# A nanobody against the GIY-YIG domain of UvrC

A helical isoleucine marks this site on the GIY-YIG domain of UvrABC system protein C from Gluconobacter oxydans. It offered the starting binder, a 123-residue nanobody, both a side chain to pack against and a backbone to hydrogen-bond with. The structures were computed rather than measured, so every effect on binding is a prediction.

Target sequence: YSPGVYRMLSEKGEVLYVGKALSLKKRVSSYIRINQLPERLRRMVSMTVSMEIVITRTEADALLLEANYIKRMKPRFNI

Starting nanobody: EVQLVESGGGLVKPGGSLRLSCAASGRTDYIKTMAWFRQAPGKEREFVSAIRRSGTTYYADSVKGRFTISRDNAKNSLYLQMNSLRAEDTAVYYCAAVYILLSPRSASGWAYWGQGTLVTVSS

All mutations were in the nanobody. Numbering runs sequentially along each chain and follows no antibody scheme.

## CDR3 along the strands and CDR1 beside a loop

In trial 1, predicted affinity for the Leu102Gln variant fell far below that of the starting design. This CDR3 leucine had rested against the target's Val28, Met51 and Ile53, and with glutamine no reliable complex emerged. A polar amide may have been costly on that nonpolar patch, at least with the loop as it then stood.

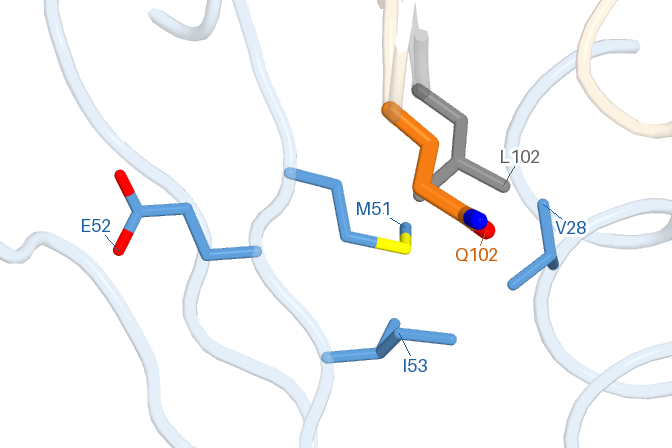
Leu102Gln is shown with the old side chain in gray, the new one in orange, and target Val28, Met51, Glu52 and Ile53 in blue. Dashes in these pictures mark polar contacts in a single prediction; a bond that most other predictions lack is treated as absent in the text.

Given Tyr30Met, the trial 2 variant was expected to bind about as well as the starting design. The CDR1 tyrosine had touched target Ile34 and Asn35, whereas methionine reached only Ile34. Neither the ring nor the Asn35 contact seemed essential, but the mutation was not kept.

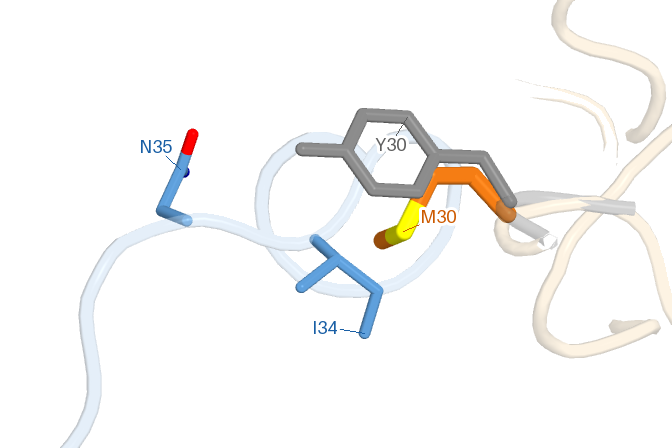
Tyr30Met is shown beside target Ile34 and Asn35.

With Leu101Ile in trial 3, predicted binding improved, and the variant became the best design so far. Both residues formed backbone hydrogen bonds with Val49 and Met51 in a target strand, but isoleucine also packed against Ser50. Side chains branched at the beta carbon favor extended backbones, so isoleucine may also have steadied this strand-like pairing.

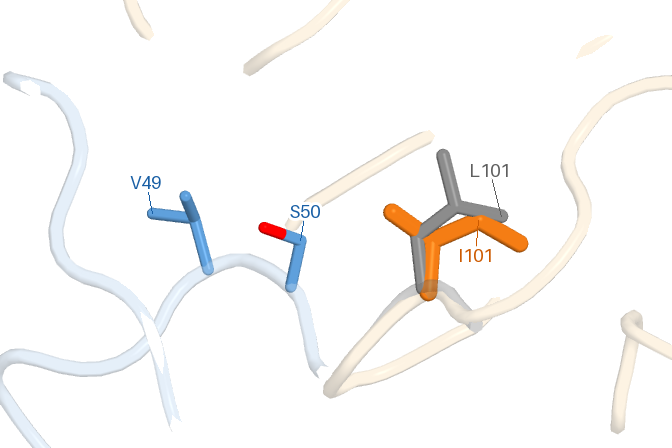
Leu101Ile is shown beside target Val49 and Ser50.

## The polar contacts of CDR1 and CDR2

Introducing Lys32Asp in trial 4 sharply lowered predicted binding. The CDR1 lysine had donated hydrogen bonds to the backbone of target Val45, Ser46 and Thr48, around the end of a helix. Aspartate is shorter and negatively charged, a poor partner for carbonyl oxygens, which may explain why the variant could not be placed with confidence.

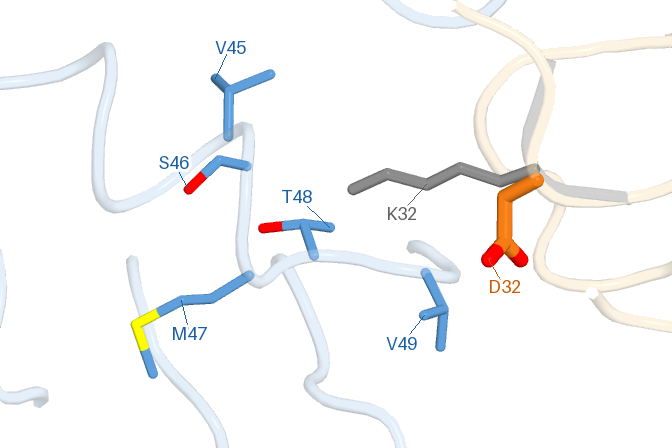
Lys32Asp is laid onto the earlier pose, beside target Val45, Ser46 and Thr48.

In trial 5, predicted affinity for the Ser54Pro variant dropped steeply. The CDR2 serine had lain against the target's Glu11 and hydrogen-bonded to it. Proline has no hydrogen bond donor and restricts the backbone, and either property could account for the lack of a convincing complex.

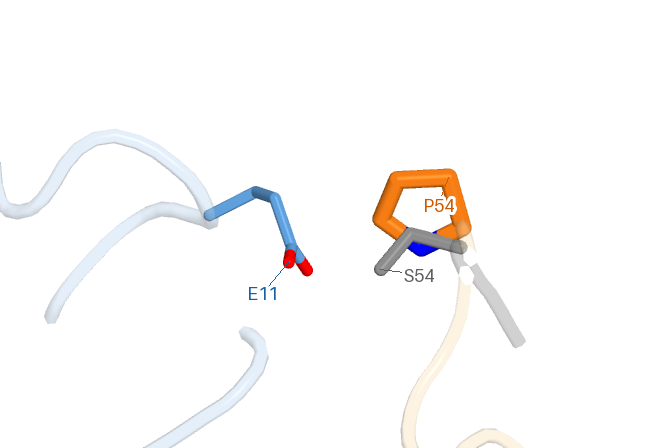
Ser54Pro is laid onto the earlier pose, beside target Glu11.

## CDR3 across the helical face

Given Leu102Gln, now alongside Ile101, the trial 6 variant was expected to far surpass the best design so far in binding, and it was carried forward. Glutamine retained leucine's contacts with target Val28, Met51 and Ile53, though not the one leucine had acquired with Glu52. Elsewhere, the binder's Tyr99 gained packing against target Arg33, and its Ile100 gained a backbone hydrogen bond with target Tyr31.

Only position 101 distinguished this variant from that of trial 1, so the effect of glutamine depended on its neighbor. Plausibly, the pair let CDR3 settle more closely against the target.

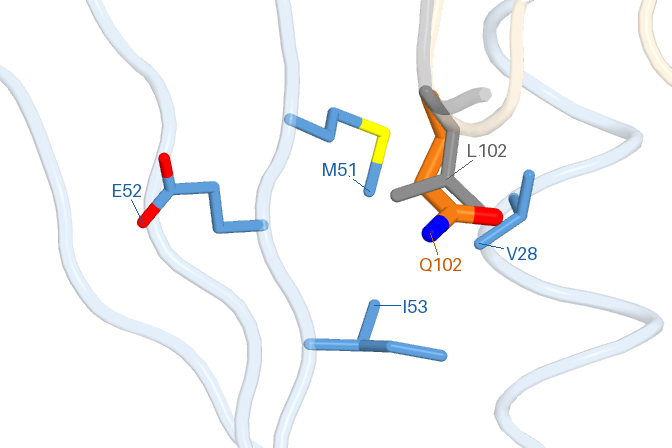
Leu102Gln is shown among target Val28, Met51, Glu52 and Ile53.

When it came to Tyr112Asp in trial 7, modelled binding became much worse. The CDR3 tyrosine had leaned on target Arg33. Although aspartate could in principle pair with arginine, no dependable arrangement resulted, suggesting that the ring's reach and broad surface mattered more than an opposite charge.

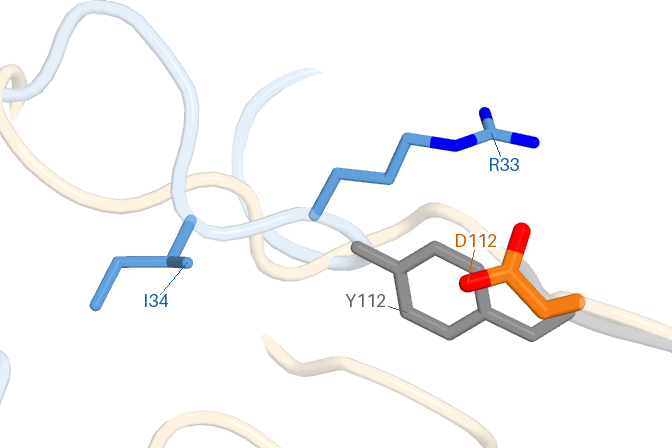
Tyr112Asp is overlaid on the earlier pose, near target Arg33 and Ile34.

Introducing Tyr99Val in trial 8 left predicted binding roughly intact. Valine preserved the backbone hydrogen bond with target Ile32 and the packing against Arg33 and Ile34, while trading Val45 for contacts with Ile32 and Leu37. The binder's Tyr112 gained a hydrogen bond to the backbone of target Ile34, but its Ile100 lost the bond to target Tyr31. These changes apparently balanced, and tyrosine was retained.

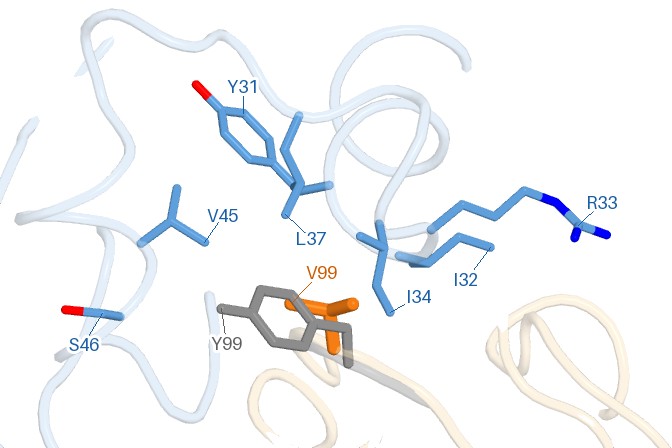
Tyr99Val is shown among target Ile32, Arg33, Ile34, Leu37 and Val45.

In trial 9, predicted affinity for the Tyr99Asp variant went down sharply. Tyrosine's packing against target Arg33, Ile34 and Val45 gave way to an unresolved interface. Since valine had been tolerated, smaller size alone was an unlikely cause, and burying a charge among nonpolar side chains was a likelier one.

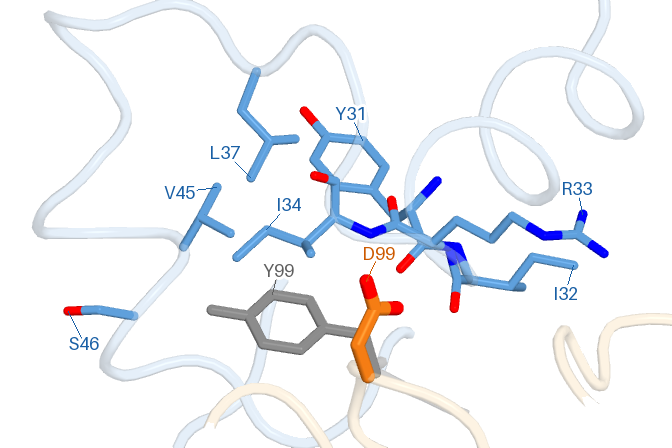
Tyr99Asp is overlaid on the earlier pose, near target Ile32, Arg33, Ile34 and Val45.

Given Val98Ile, the trial 10 variant was expected to bind far more weakly than the best design so far. The CDR3 valine had sat against target Ile32. Isoleucine is just as nonpolar and only one carbon larger, yet it produced no trustworthy complex, which pointed to a space with little room to spare.

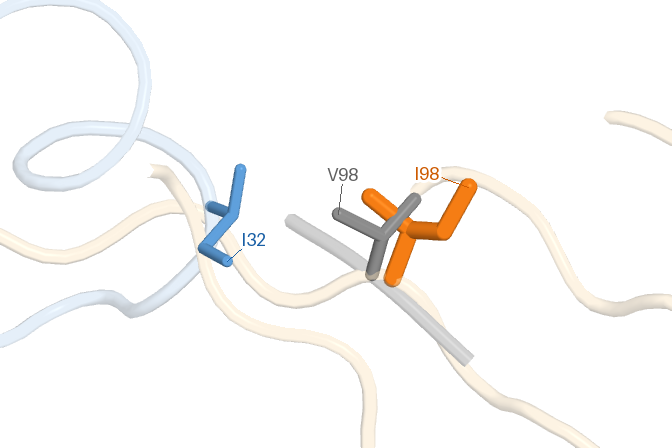
Val98Ile is laid onto the earlier pose, beside target Ile32.

With Trp110Met in trial 11, computed binding worsened greatly. The tryptophan had only grazed target Ile32, so direct contact did not explain why the variant lacked a well-defined binding mode. The large ring may instead have supported the shape of CDR3 from within the nanobody.

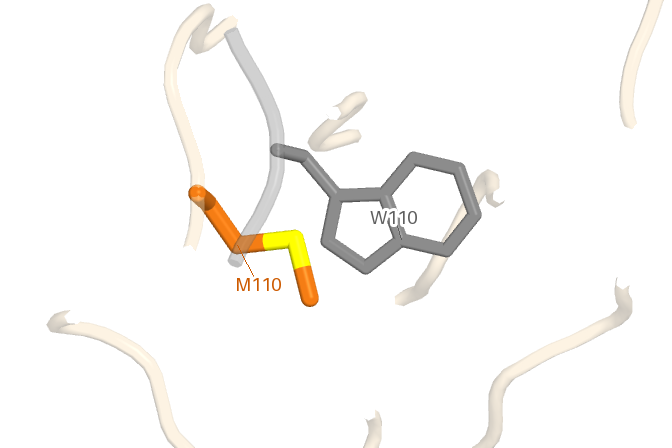
Trp110Met is shown with no target residue close enough to be drawn.

Introducing Ala111Thr in trial 12 lowered predicted binding by a wide margin. This CDR3 alanine had nestled against target Ile32 and Arg33, with its backbone hydrogen-bonded to Arg33. Threonine left the placement uncertain, perhaps because its branched side chain prevented so close an approach.

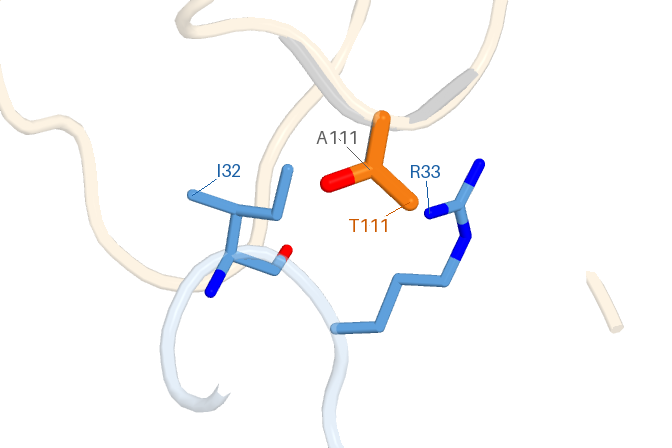
Ala111Thr is overlaid on the earlier pose, beside target Ile32 and Arg33.

In trial 13, predicted affinity for the Gln102Val variant went down. Valine still met target Val28 and Met51 but no longer reached Ile53. The binder's Tyr99 and Tyr112 also lost contact with target Arg33, and its Ile100 lost the backbone bond to target Tyr31. A short, branched residue here seemed to unsettle the wider loop, despite matching the nonpolar patch chemically.

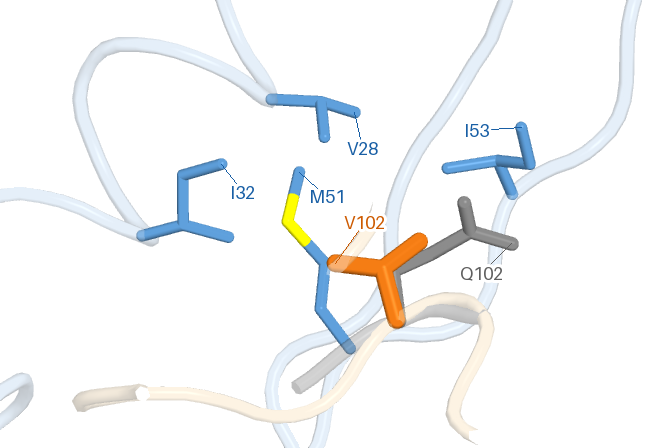
Gln102Val is shown among target Val28, Ile32, Met51 and Ile53.

Given Val98Leu, the trial 14 variant was expected to fall far short of the best design so far in binding. Where valine had fitted against target Ile32, leucine yielded no credible fit. Leucine and isoleucine branch differently but share the extra carbon, strengthening the inference that size was limiting.

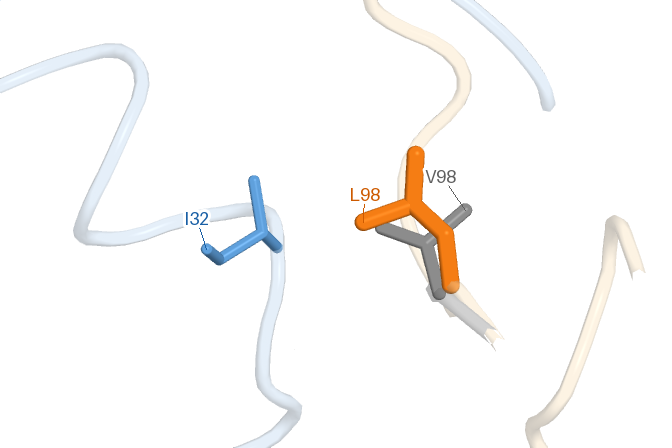
Val98Leu is laid onto the earlier pose, beside target Ile32.

## The rim and center of the interface

When it came to Tyr30Gly in trial 15, predicted binding got better, and this variant became the best design so far. Tyrosine had packed against target Ile34, which glycine scarcely brushed, so the contacts did not explain the gain. As methionine had been neutral, the benefit may have come from removing bulk altogether or from freeing the CDR1 backbone.

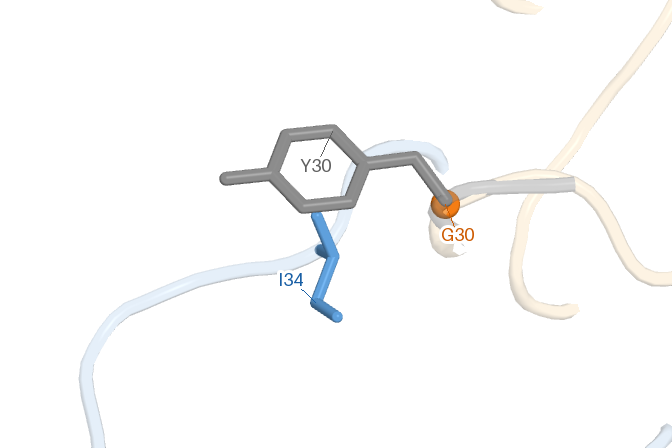
Tyr30Gly is shown beside target Ile34.

Introducing Tyr99Glu in trial 16 greatly reduced predicted binding. Tyrosine's backbone bond with target Ile32 and its packing against Arg33, Ile34 and Val45 had no reliable counterpart in the variant. Glutamate reaches farther than aspartate but was likewise poorly tolerated, again implicating the negative charge.

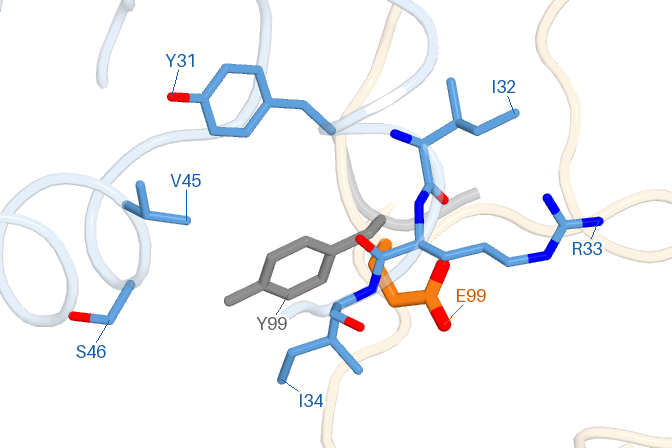
Tyr99Glu is overlaid on the earlier pose, near target Ile32, Arg33, Ile34 and Val45.

In trial 17, predicted affinity for the Thr56Lys variant stayed about the same. The CDR2 threonine had hydrogen-bonded to target Glu11, whereas lysine made only glancing contact and formed no salt bridge. The hydrogen bond may have been dispensable, or general charge attraction may have offset its loss. Threonine remained in the design.

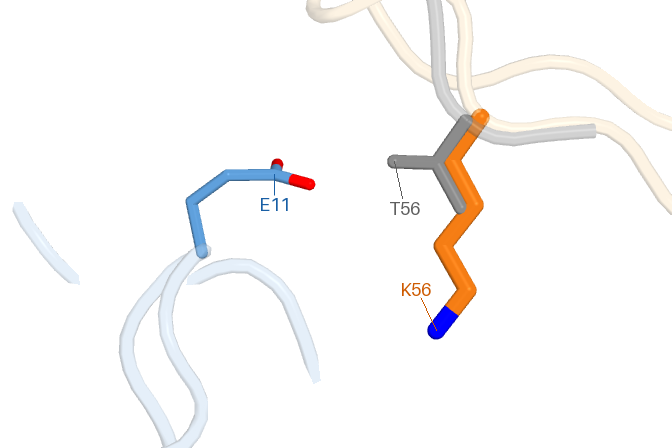
Thr56Lys is shown beside target Glu11.

Given Ile100Leu, the trial 18 variant was expected to bind much less well than the best design so far. This CDR3 isoleucine had spanned helix and strand, touching target Tyr31, Thr48, Ser50 and Met51 while pairing with the backbone of Tyr31. Leucine has the same size but gave no settled complex, so the position of the branch probably mattered.

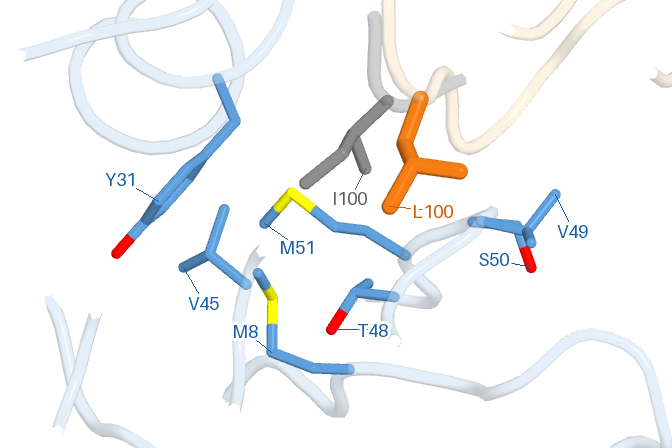
Ile100Leu is laid onto the earlier pose, among target Tyr31, Thr48, Ser50 and Met51.

With Ala111Val in trial 19, modelled binding became far worse. Alanine had fitted against target Ile32 and Arg33, but the valine variant could not be positioned reliably. Nonpolar valine and polar threonine have similar shapes, so their shared outcome implicated bulk more than polarity.

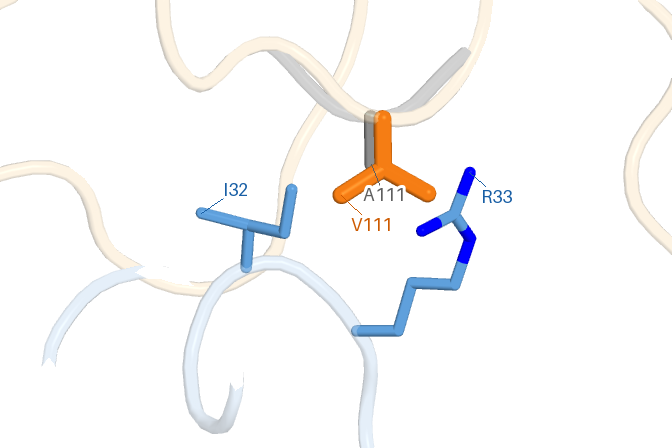
Ala111Val is overlaid on the earlier pose, beside target Ile32 and Arg33.

## The whole interface

The best design overall came from trial 15 and carried Tyr30Gly, Leu101Ile and Leu102Gln. It was predicted to bind far better than the starting nanobody, and its interface was modelled with confidence.

Final sequence: EVQLVESGGGLVKPGGSLRLSCAASGRTDGIKTMAWFRQAPGKEREFVSAIRRSGTTYYADSVKGRFTISRDNAKNSLYLQMNSLRAEDTAVYYCAAVYIIQSPRSASGWAYWGQGTLVTVSS

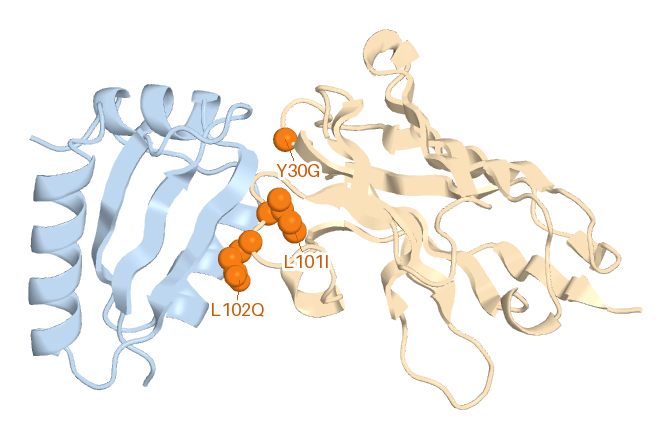
The final complex is shown with the target in pale blue, the binder in pale orange, and side chains that differ from the start as orange spheres.

For this target, the predictions favored a CDR3 whose backbone at positions 99 to 101 paired with the target's Tyr31, Ile32, Val49 and Met51. Along the binder, they favored valine at 98, an uncharged packing residue such as tyrosine or valine at 99, and isoleucine at 100 and 101. Glutamine was preferred at 102, but only with isoleucine beside it at 101. Farther along, they favored keeping Trp110, the small Ala111 and the aromatic Tyr112.

Outside CDR3, the predictions favored the binder's Lys32 for reaching the target backbone and Ser54 for bonding to target Glu11. The binder's Arg52 formed a salt bridge with that glutamate but was never varied. Glycine was preferred at 30, and position 56 accepted threonine or lysine.

The predictions argued against aspartate at binder positions 32 and 112, either acidic residue at 99, proline at 54, added bulk at 98 or 111, leucine at 100, valine at 102 and methionine at 110. At the center of this interface, nonpolar character alone appeared insufficient, and side chains also needed the size and branching to fit.